Q: The target is a T9SS type A sorting domain-containing protein from a Flavobacteriales bacterium, and the binder is a nanobody. Residues are numbered sequentially along each chain as shown.
Target sequence: MKRTLPHLLRSVSLLSLLAISAPAFSGSGECKTTANMNVQCSRASALLQIHVGNCKKIGKVVMQITDTQGRVLYREEGKAMTGELVRRLDKGVFPRGTHTLTVVAKDFAITQRFTIE
Starting template: QVQLQESGGGLVQAGGSLRLSCAASGNIGIIIQIGWYRQAPGKERELVAGILAEGDTLYADSVKGRFTISRDNAKNTVYLQMNSLKPEDTAVYYCAVDLFNDDSDEVSTTYWGQGTQVTVSS

Predicted complex (target, then binder):
């Protein structure tokens, strides 16, 4: 079975870009990176902050938070018209403990665990 | 339209194994997530195991190391191998497929199977 490497950019792009060094990228239209996600869950804040970045428009997207027992505590569906999705959620609506955040769009899926203390 | 056909449930003694299957038919479209959920009487439905669109898997902590989700893309079938079963695994198990809609009003639709009973006796 082939590995799931929908973005051969991991290996080939890095080697091509690093070894041969394309000296400049053409404009903002080129996208060579996988989407990224940052989750901030500080004890000093009442907010859970979620930031998803992608070099292309995200489009249709589903965001979901589950607990360690598999319960779906939060689900949001929408359309992000840019490459950026930012959400600030009230931590108080989530029980303490470890949660799994999943963000899925047509071109990417990201999963990250975080803890409410 | 998507139709889901579950199979493989039944009665088993603690420590035993079962393999659930879920065959999908119809116009599948673009998958957000596929997987298995369970619901015990008086409890909320909970995710047991899932596969995201790019192949990442998720497991509830209570089943990690005992259950394995897998997918056969050629057959549009999802499996749940359940090993080392415990009485607390007793529930109705549902397969579900969450799909992006091409319609402009709804982002996604979740399709559910009818459920298959798993009973684990002590």
């Amino acid at each position: 079975m082939k590995r799931t490497l929908p973005h051969l950019l991991r290996s080939v792009s890095l080697l091509s870009l690093l070894a041969i060094s394309a000296p400049a990228f053409s404009g903002s239209g080129e996208c060579k990176t996988t989407a990224n996600m940052n989750v901030q869950c500080s004890r000093a804040s009442a907010l859970l902050q979620i930031h998803v970045g992608n070099c292309k428009k995200i489009g249709k997207v589903v965001m979901q938070i589950t607990d360690t027992q598999g319960r779906v505590l939060y689900r949001e569906e929408g359309k992000a018209m840019t490459g950026e999705l930012v959400r600030r959620l009230d931590k108080g609506v989530f029980p303490r403990g470890t949660h799994t955040l999943t963000v899925v769009a047509k071109d990417f899926a990201i999963t990250q665990r975080f803890t409410i203390e | 339209q998507v139709q889901l056909q579950e199979s493989g449930g039944g009665l088993v003694q603690a420590g035993g194994s079962l393999r659930l299957s879920c065959a999908a038919s119809g116009n599948i479209g673009i998958i957000i997530q596929i997987g298995w959920y369970r619901q015990a009487p008086g409890k909320e439905r909970e995710l047991v195991a899932g596969i995201l669109a790019e192949g990442d898997t998720l497991y509830a902590d209570s089943v990690k190391g005992r259950f394995t989700i897998s997918r056969d893309n050629a057959k549009n079938t999802v499996y749940l191998q359940m090993n080392s079963l415990k009485p607390e695994d007793t529930a109705v198990y549902y397969c579900a497929v969450d799909l992006f809609n091409d319609d402009s009003d709804e982002v996604s639709t979740t399709y559910w199977g009818q459920g298959t009973q798993v009973t684990v006796s002590s």
What is the evidence behind the answers?

A: Structures and binding changes alike are computed; no measurement has confirmed them.

Q: Start with L58I. Leu58 sits in the binder's CDR2 and makes only slight contact with the target's Thr102. Is this candidate worth synthesizing if the goal is tighter predicted binding?

A: Probably not; predicted binding looks unchanged, so the template stays as it is. Ile58 now rests against the target's Gly70, and the whole pose shifts. Binder Leu52 moves from Thr102 to Thr100, and Glu54 reaches Ile110 and hydrogen-bonds to the backbone of Thr111, but Asp61 loses its backbone pairing with Thr68. Swapping one greasy side chain for another of equal size changes little chemically, and the gains and losses elsewhere may roughly cancel.

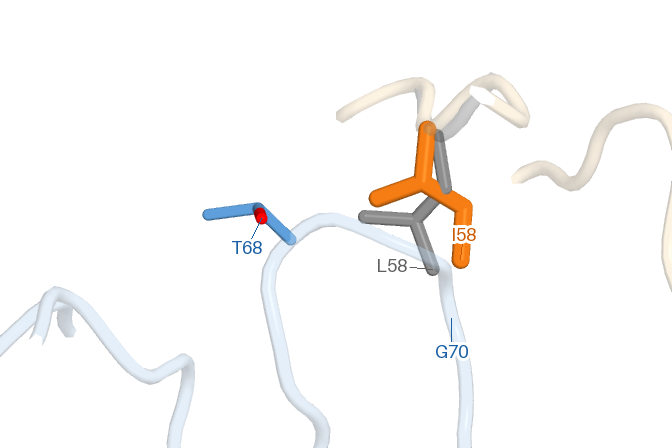
L58I in close-up, with the old side chain gray, the new one orange, and the target's Thr68 and Gly70 blue. These views use one predicted model apiece and draw its polar contacts as dashes; only those that persist from model to model count as bonds in the text.

Q: Next, D98I. Asp98, in CDR3, forms a salt bridge with the target's Arg75. Is the candidate predicted to bind worse than the template?

A: Yes, much worse by prediction, and the template is kept. The model finds no placement for this candidate that can be trusted, so there are no new contacts to read. A likely reason is that isoleucine has no charge to offer Arg75.

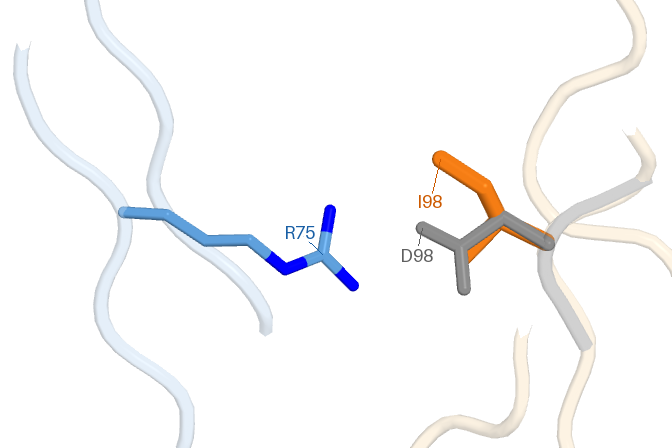
D98I in close-up, laid onto the earlier design's pose, with the target's Arg75.

Q: Now I32M. Ile32, in CDR1, lies against the target's Val62 and Val104. Is it true that this substitution would leave predicted binding unaffected?

A: No, binding is predicted to drop sharply, and Ile32 remains. The modelled pose is too uncertain to show where Met32 goes. Methionine is also greasy, so polarity can't be the explanation; its longer, more flexible shape may suit the spot less well.

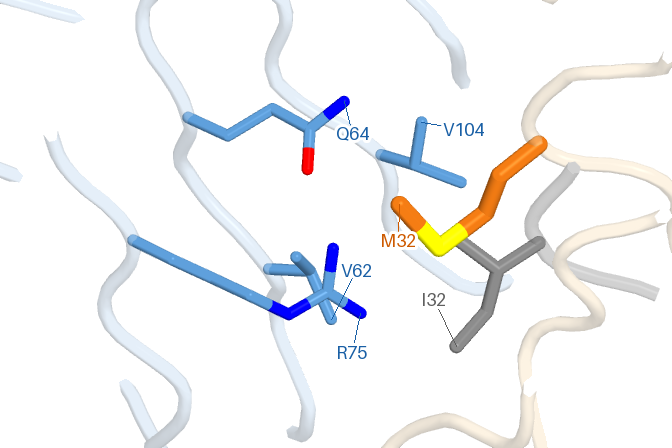
I32M in close-up, with the target's Val62, Gln64, Arg75 and Val104.

Q: What about S108Q? Ser108, in CDR3, hydrogen-bonds to the target's Arg75 and Glu77. Would this candidate be worth making, going by predicted binding?

A: No, it's predicted to bind far worse, so the template doesn't change. Gln108 still hydrogen-bonds to Arg75 and lies along it, but the bond to Glu77 is gone. The pose also shifts: Glu54 gains Ile110 and Asp102 gains Lys106, while Leu52 loses Thr102 and Asp61 loses Thr68. Glutamine is polar like serine but considerably larger, and that extra bulk may be what disturbs the fit.

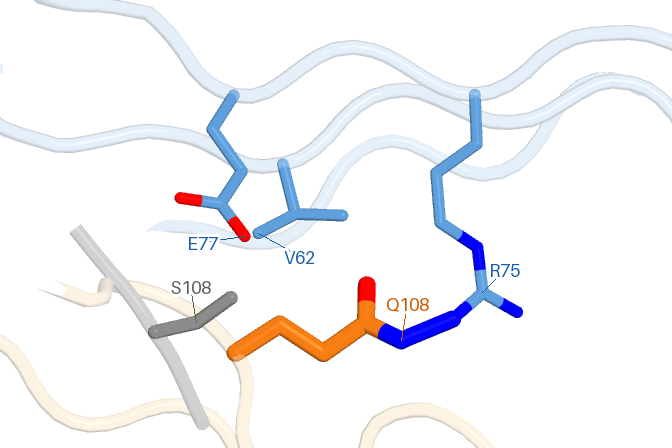
S108Q in close-up, with the target's Val62, Arg75 and Glu77.

Q: Back to CDR1 with I32Q, again replacing the side chain that meets Val62 and Val104. Is this candidate predicted to bind worse than the template?

A: Yes, the prediction is a large loss, and Ile32 stays. No reliable pose emerges for Gln32. The probable problem is polarity: an amide facing two valines gives up water without an evident partner in return.

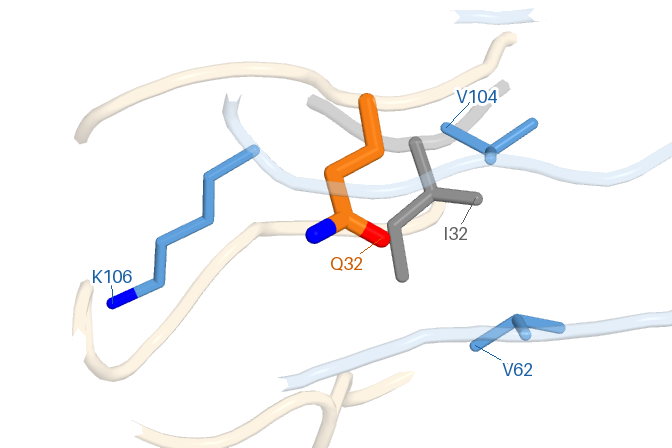
I32Q in close-up, laid onto the earlier design's pose, with the target's Val62, Val104 and Lys106.

Q: Then D103T. Asp103 is in CDR3 and has no steady contact with the target. Would the substitution leave predicted binding unaffected?

A: No, binding is predicted to rise, and D103T is carried into the template. Thr103 itself only grazes the target's Lys60. The pose shifts much as it does with L58I: Leu52 moves to Thr100, Glu54 picks up Ile110 and the backbone of Thr111, and Asp61 gives up Thr68. Since L58I shows the same rearrangement without a predicted gain, the contacts don't explain this improvement.

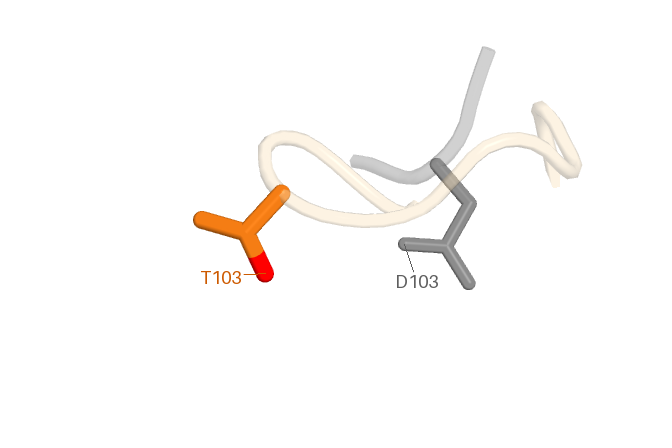
D103T in close-up, the old binder laid onto the new pose, with no target residue near enough to be drawn.

Q: On that template, consider F100K. Phe100, in CDR3, lies over the target's Lys60, Val61, Val104, Ala105 and Lys106. Is the candidate worth synthesizing on its predicted binding?

A: No, binding is predicted to fall a long way, so Phe100 is retained. The model can't place Lys100 with any certainty. A positive charge set near Lys60 and Lys106 would probably be repelled, and it would also replace a greasy contact with Val61, Val104 and Ala105.

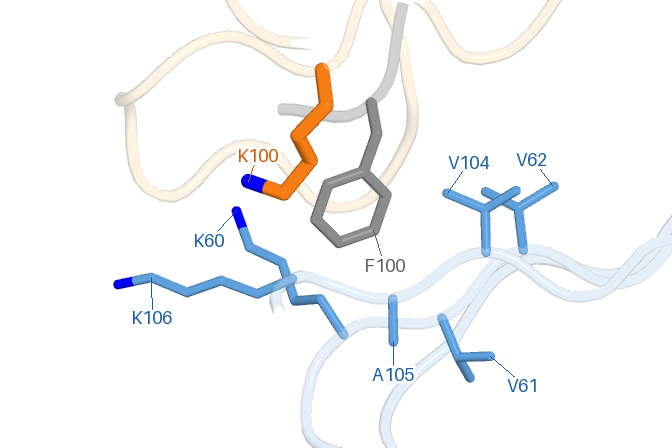
F100K in close-up, laid onto the earlier design's pose, with the target's Lys60, Val61, Val62, Val104, Ala105 and Lys106.

Q: And F100A, at the same patch? Is it predicted to be worse than the template?

A: Yes, much worse according to the prediction, and the template stands. Here too the pose is unresolved. Alanine is uncharged and nonpolar, so the likely fault is size: it's probably too small to cover the surface that Phe100 covers.

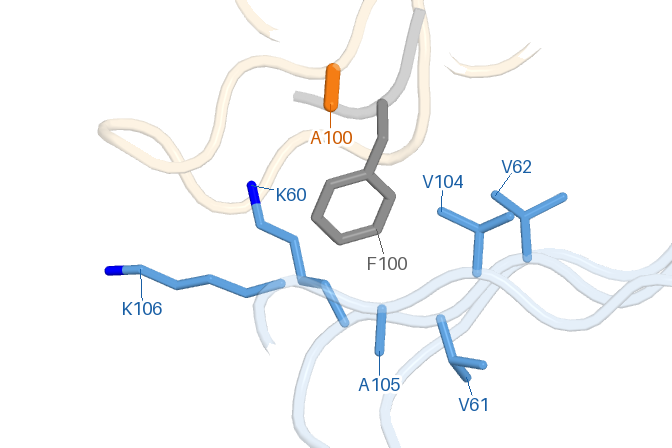
F100A in close-up, laid onto the earlier design's pose, with the target's Lys60, Val61, Val62, Val104, Ala105 and Lys106.

Q: Take S104N. Ser104, in CDR3, uses its backbone to hydrogen-bond to the target's Lys60. Is predicted binding unaffected by this substitution?

A: No, a large drop is predicted, and Ser104 is kept. Asn104 has no steady contact with the target, the pose shifts, and Phe100 loses Val61. Although the lost bond belongs to the backbone, the side chain can still matter: asparagine is bulkier, and may push this stretch of the loop out of place.

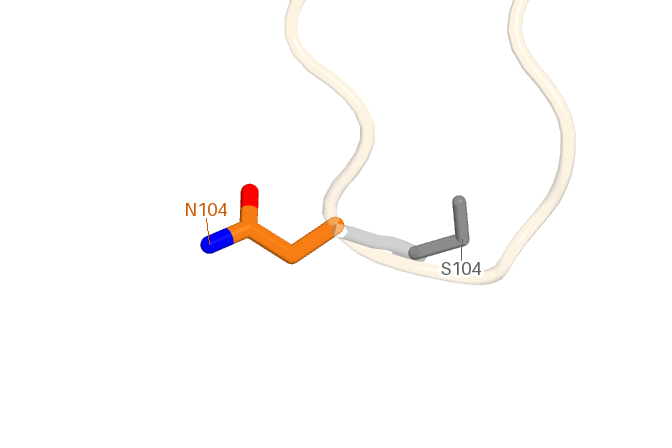
S104N in close-up, the old binder laid onto the new pose, with no target residue near enough to be drawn.

Q: Return to position 100 with F100L, against the same lysine, valine and alanine patch. Would this candidate be worth making, going by predicted binding?

A: Yes, likely worth it: binding is predicted to improve, and F100L joins D103T in the template. Leu100 keeps Lys60, Val61 and Ala105 but no longer reaches Val104 or Lys106. Elsewhere, Val107 gains Gly78 and Asp102 loses its contact with Lys106. Leucine retains the greasy character and much of the bulk that alanine lacks, but the contacts don't show why it should surpass phenylalanine.

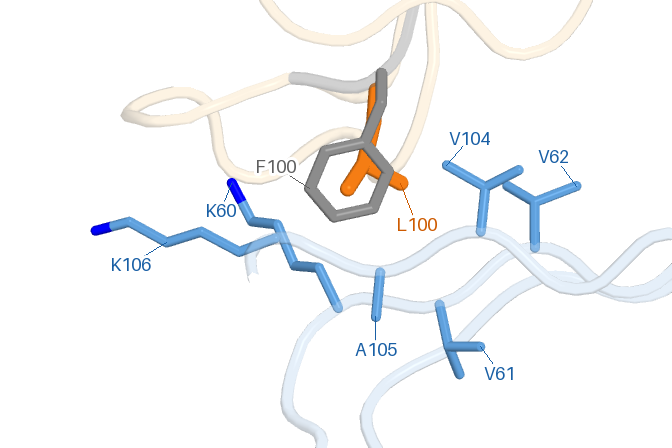
F100L in close-up, with the target's Lys60, Val61, Val62, Val104, Ala105 and Lys106.

Q: Now S108I, where Ser108 hydrogen-bonds to Arg75 and Glu77. Is it predicted to bind worse than the template?

A: Yes, far worse by prediction, so Ser108 stays. The computed pose is not dependable. Isoleucine can't hydrogen-bond through its side chain, which would probably leave two charged target residues without that partner.

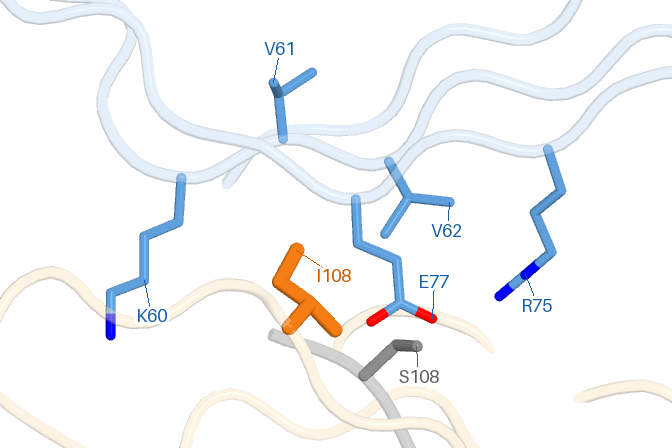
S108I in close-up, with the target's Lys60, Val61, Val62, Arg75 and Glu77.

Q: What of T103S? Thr103 touches the target's Lys60 only lightly. Is predicted binding left unaffected?

A: Yes, essentially unaffected in the prediction, and the template keeps Thr103. Ser103 makes the same light contact with Lys60. The two side chains are both small, uncharged and hydroxyl-bearing, which fits the lack of change.

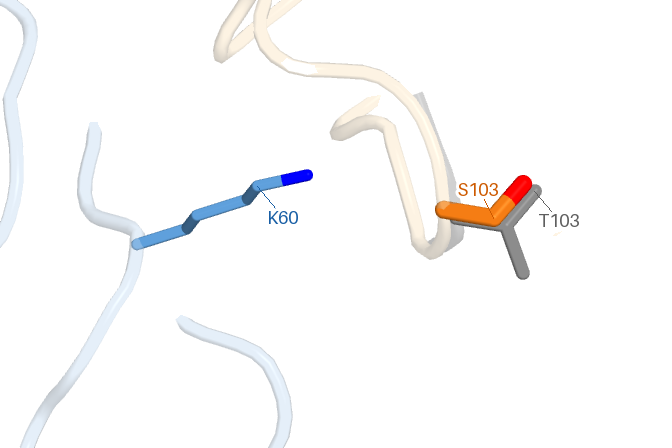
T103S in close-up, with the target's Lys60.

Q: Next comes I32Y, in the CDR1 spot facing Val62 and Val104. Is this candidate worth synthesizing on its predicted binding?

A: No, it's expected to bind far worse, and Ile32 remains. Tyr32 keeps both valines and even adds a hydrogen bond to Arg75. But CDR2 loses ground: Leu52 leaves Thr100, Glu54 no longer lies against Thr111 and Leu58 leaves Gly70. The larger aromatic side chain may hold CDR2 away from the target.

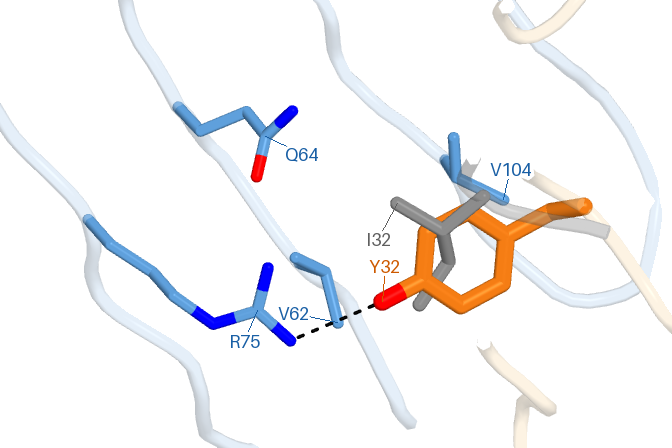
I32Y in close-up, with the target's Val62, Gln64, Arg75 and Val104.

Q: Consider L58K. In the current template, Leu58 rests against the target's Thr68 and Gly70. Is the candidate predicted to be worse than the template?

A: No, it's predicted to be better, and L58K is carried forward. Lys58 keeps Gly70, gains contact with Thr100 and hydrogen-bonds to it, while Asp61 gains a backbone hydrogen bond to Gln69. The new side chain does sit near Arg113, a like charge. The likely benefit is a long polar side chain that can bond to Thr100, apparently outweighing that repulsion.

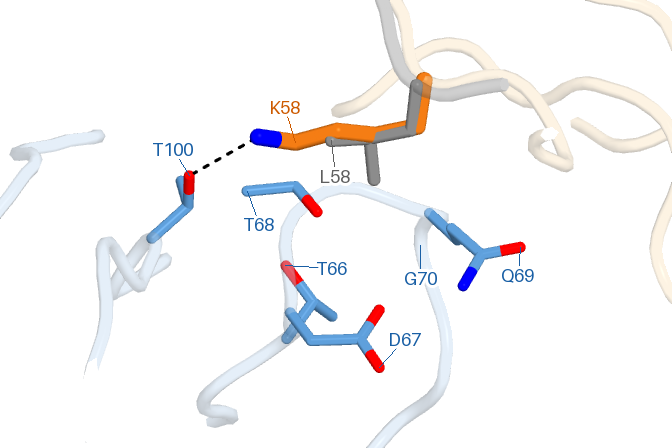
L58K in close-up, with the target's Thr66, Asp67, Thr68, Gln69, Gly70 and Thr100.

Q: I32M can be asked again on this changed template, where Ile32 still meets Val62 and Val104. Does it leave predicted binding unaffected now?

A: No, a large drop is predicted once more, and Ile32 stays. This time the pose is readable: Met32 keeps both valines, but the pose shifts and Glu54 loses its hydrogen bond to the backbone of Thr111. Lys58 also moves away from Arg113. As before, methionine's shape, not its polarity, is the likelier problem.

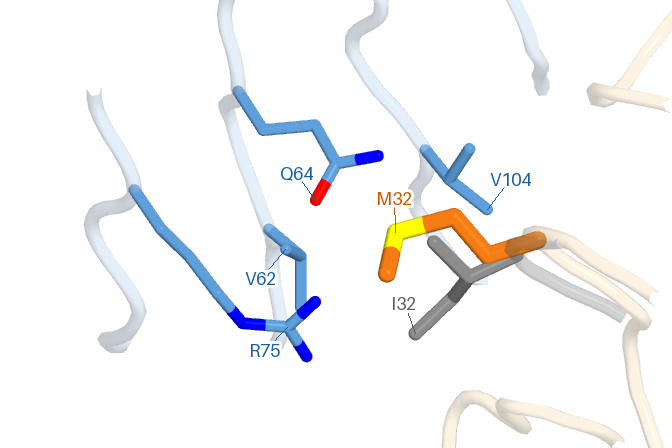
I32M on the later template in close-up, with the target's Val62, Gln64, Arg75 and Val104.

Q: And S108D, at the position bonded to Arg75 and Glu77? Would it be worth making, going by predicted binding?

A: No, binding is predicted to be much weaker, so the template is unchanged. No pose can be relied on. Aspartate could attract Arg75, but it would also bring a negative charge up to Glu77, and that repulsion probably counts against it.

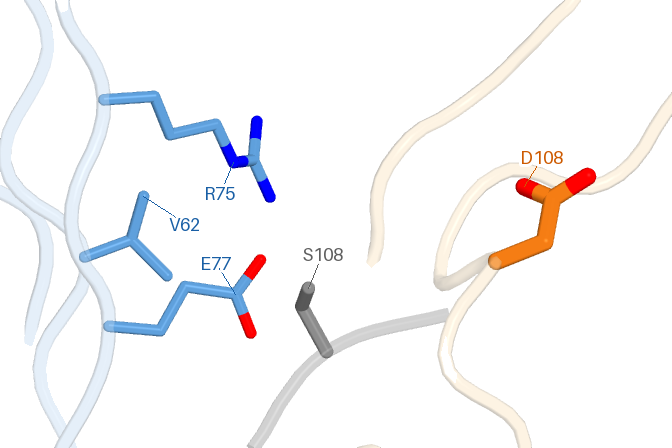
S108D in close-up, laid onto the earlier design's pose, with the target's Val62, Arg75 and Glu77.

Q: Then there is D98K, which reverses the charge that pairs with Arg75. Is it predicted to bind worse than the template?

A: Yes, worse by prediction, and Asp98 is kept. Lys98 forms a salt bridge with Glu77 but lies against Arg75, a like charge. Asp102 loses its salt bridge with Lys106, and Ser108 its hydrogen bond to Arg75. The new attraction apparently doesn't repay the repulsion and those losses.

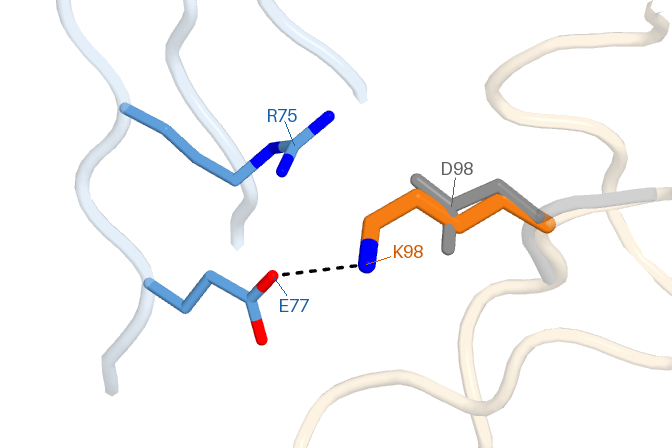
D98K in close-up, with the target's Arg75 and Glu77.

Q: Which design comes out best overall?

A: The L58K candidate, which also carries D103T and F100L. It is predicted to bind far better than the starting design, and its modelled interface is confident.
Best design: QVQLQESGGGLVQAGGSLRLSCAASGNIGIIIQIGWYRQAPGKERELVAGILAEGDTKYADSVKGRFTISRDNAKNTVYLQMNSLKPEDTAVYYCAVDLLNDTSDEVSTTYWGQGTQVTVSS

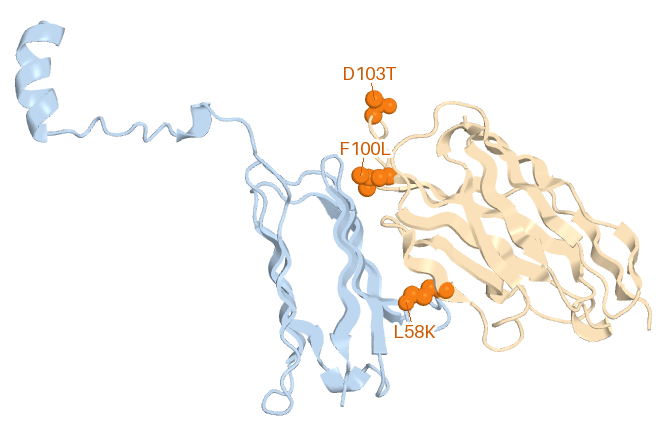
The whole final complex, with the target pale blue, the binder pale orange, and the side chains that differ from the start as orange spheres.

Q: So what does this target want from a binder?

A: The predictions favor a greasy, well-fitted core with matched charges around it. At position 32, facing Val62 and Val104, isoleucine is preferred; methionine, glutamine and tyrosine all fare far worse. Position 100, over Lys60, Val61 and Ala105, favors leucine, then phenylalanine, and disfavors tiny alanine or charged lysine.

Position 98 calls for a negative charge to meet Arg75. Position 108 favors small, neutral, polar serine between Arg75 and Glu77, not something larger, greasy or acidic. Ser104 is also best left alone, since its backbone holds Lys60 and the one substitution tried there is predicted to cost a great deal.

Position 58 tolerates leucine or isoleucine but does better with lysine, which can reach Thr100. At 103, threonine or serine is favored over aspartate, for reasons the contacts leave open. Glu54, Asp56 and Asp102 also make polar or charged contacts in the final model, with Thr111, Arg113 and Lys106 respectively, but no substitution tests them.

What to avoid, on these predictions, is positive charge beside Arg75 or the Lys60 and Lys106 pair, negative charge beside Glu77, and polar or ill-fitting side chains against the valines.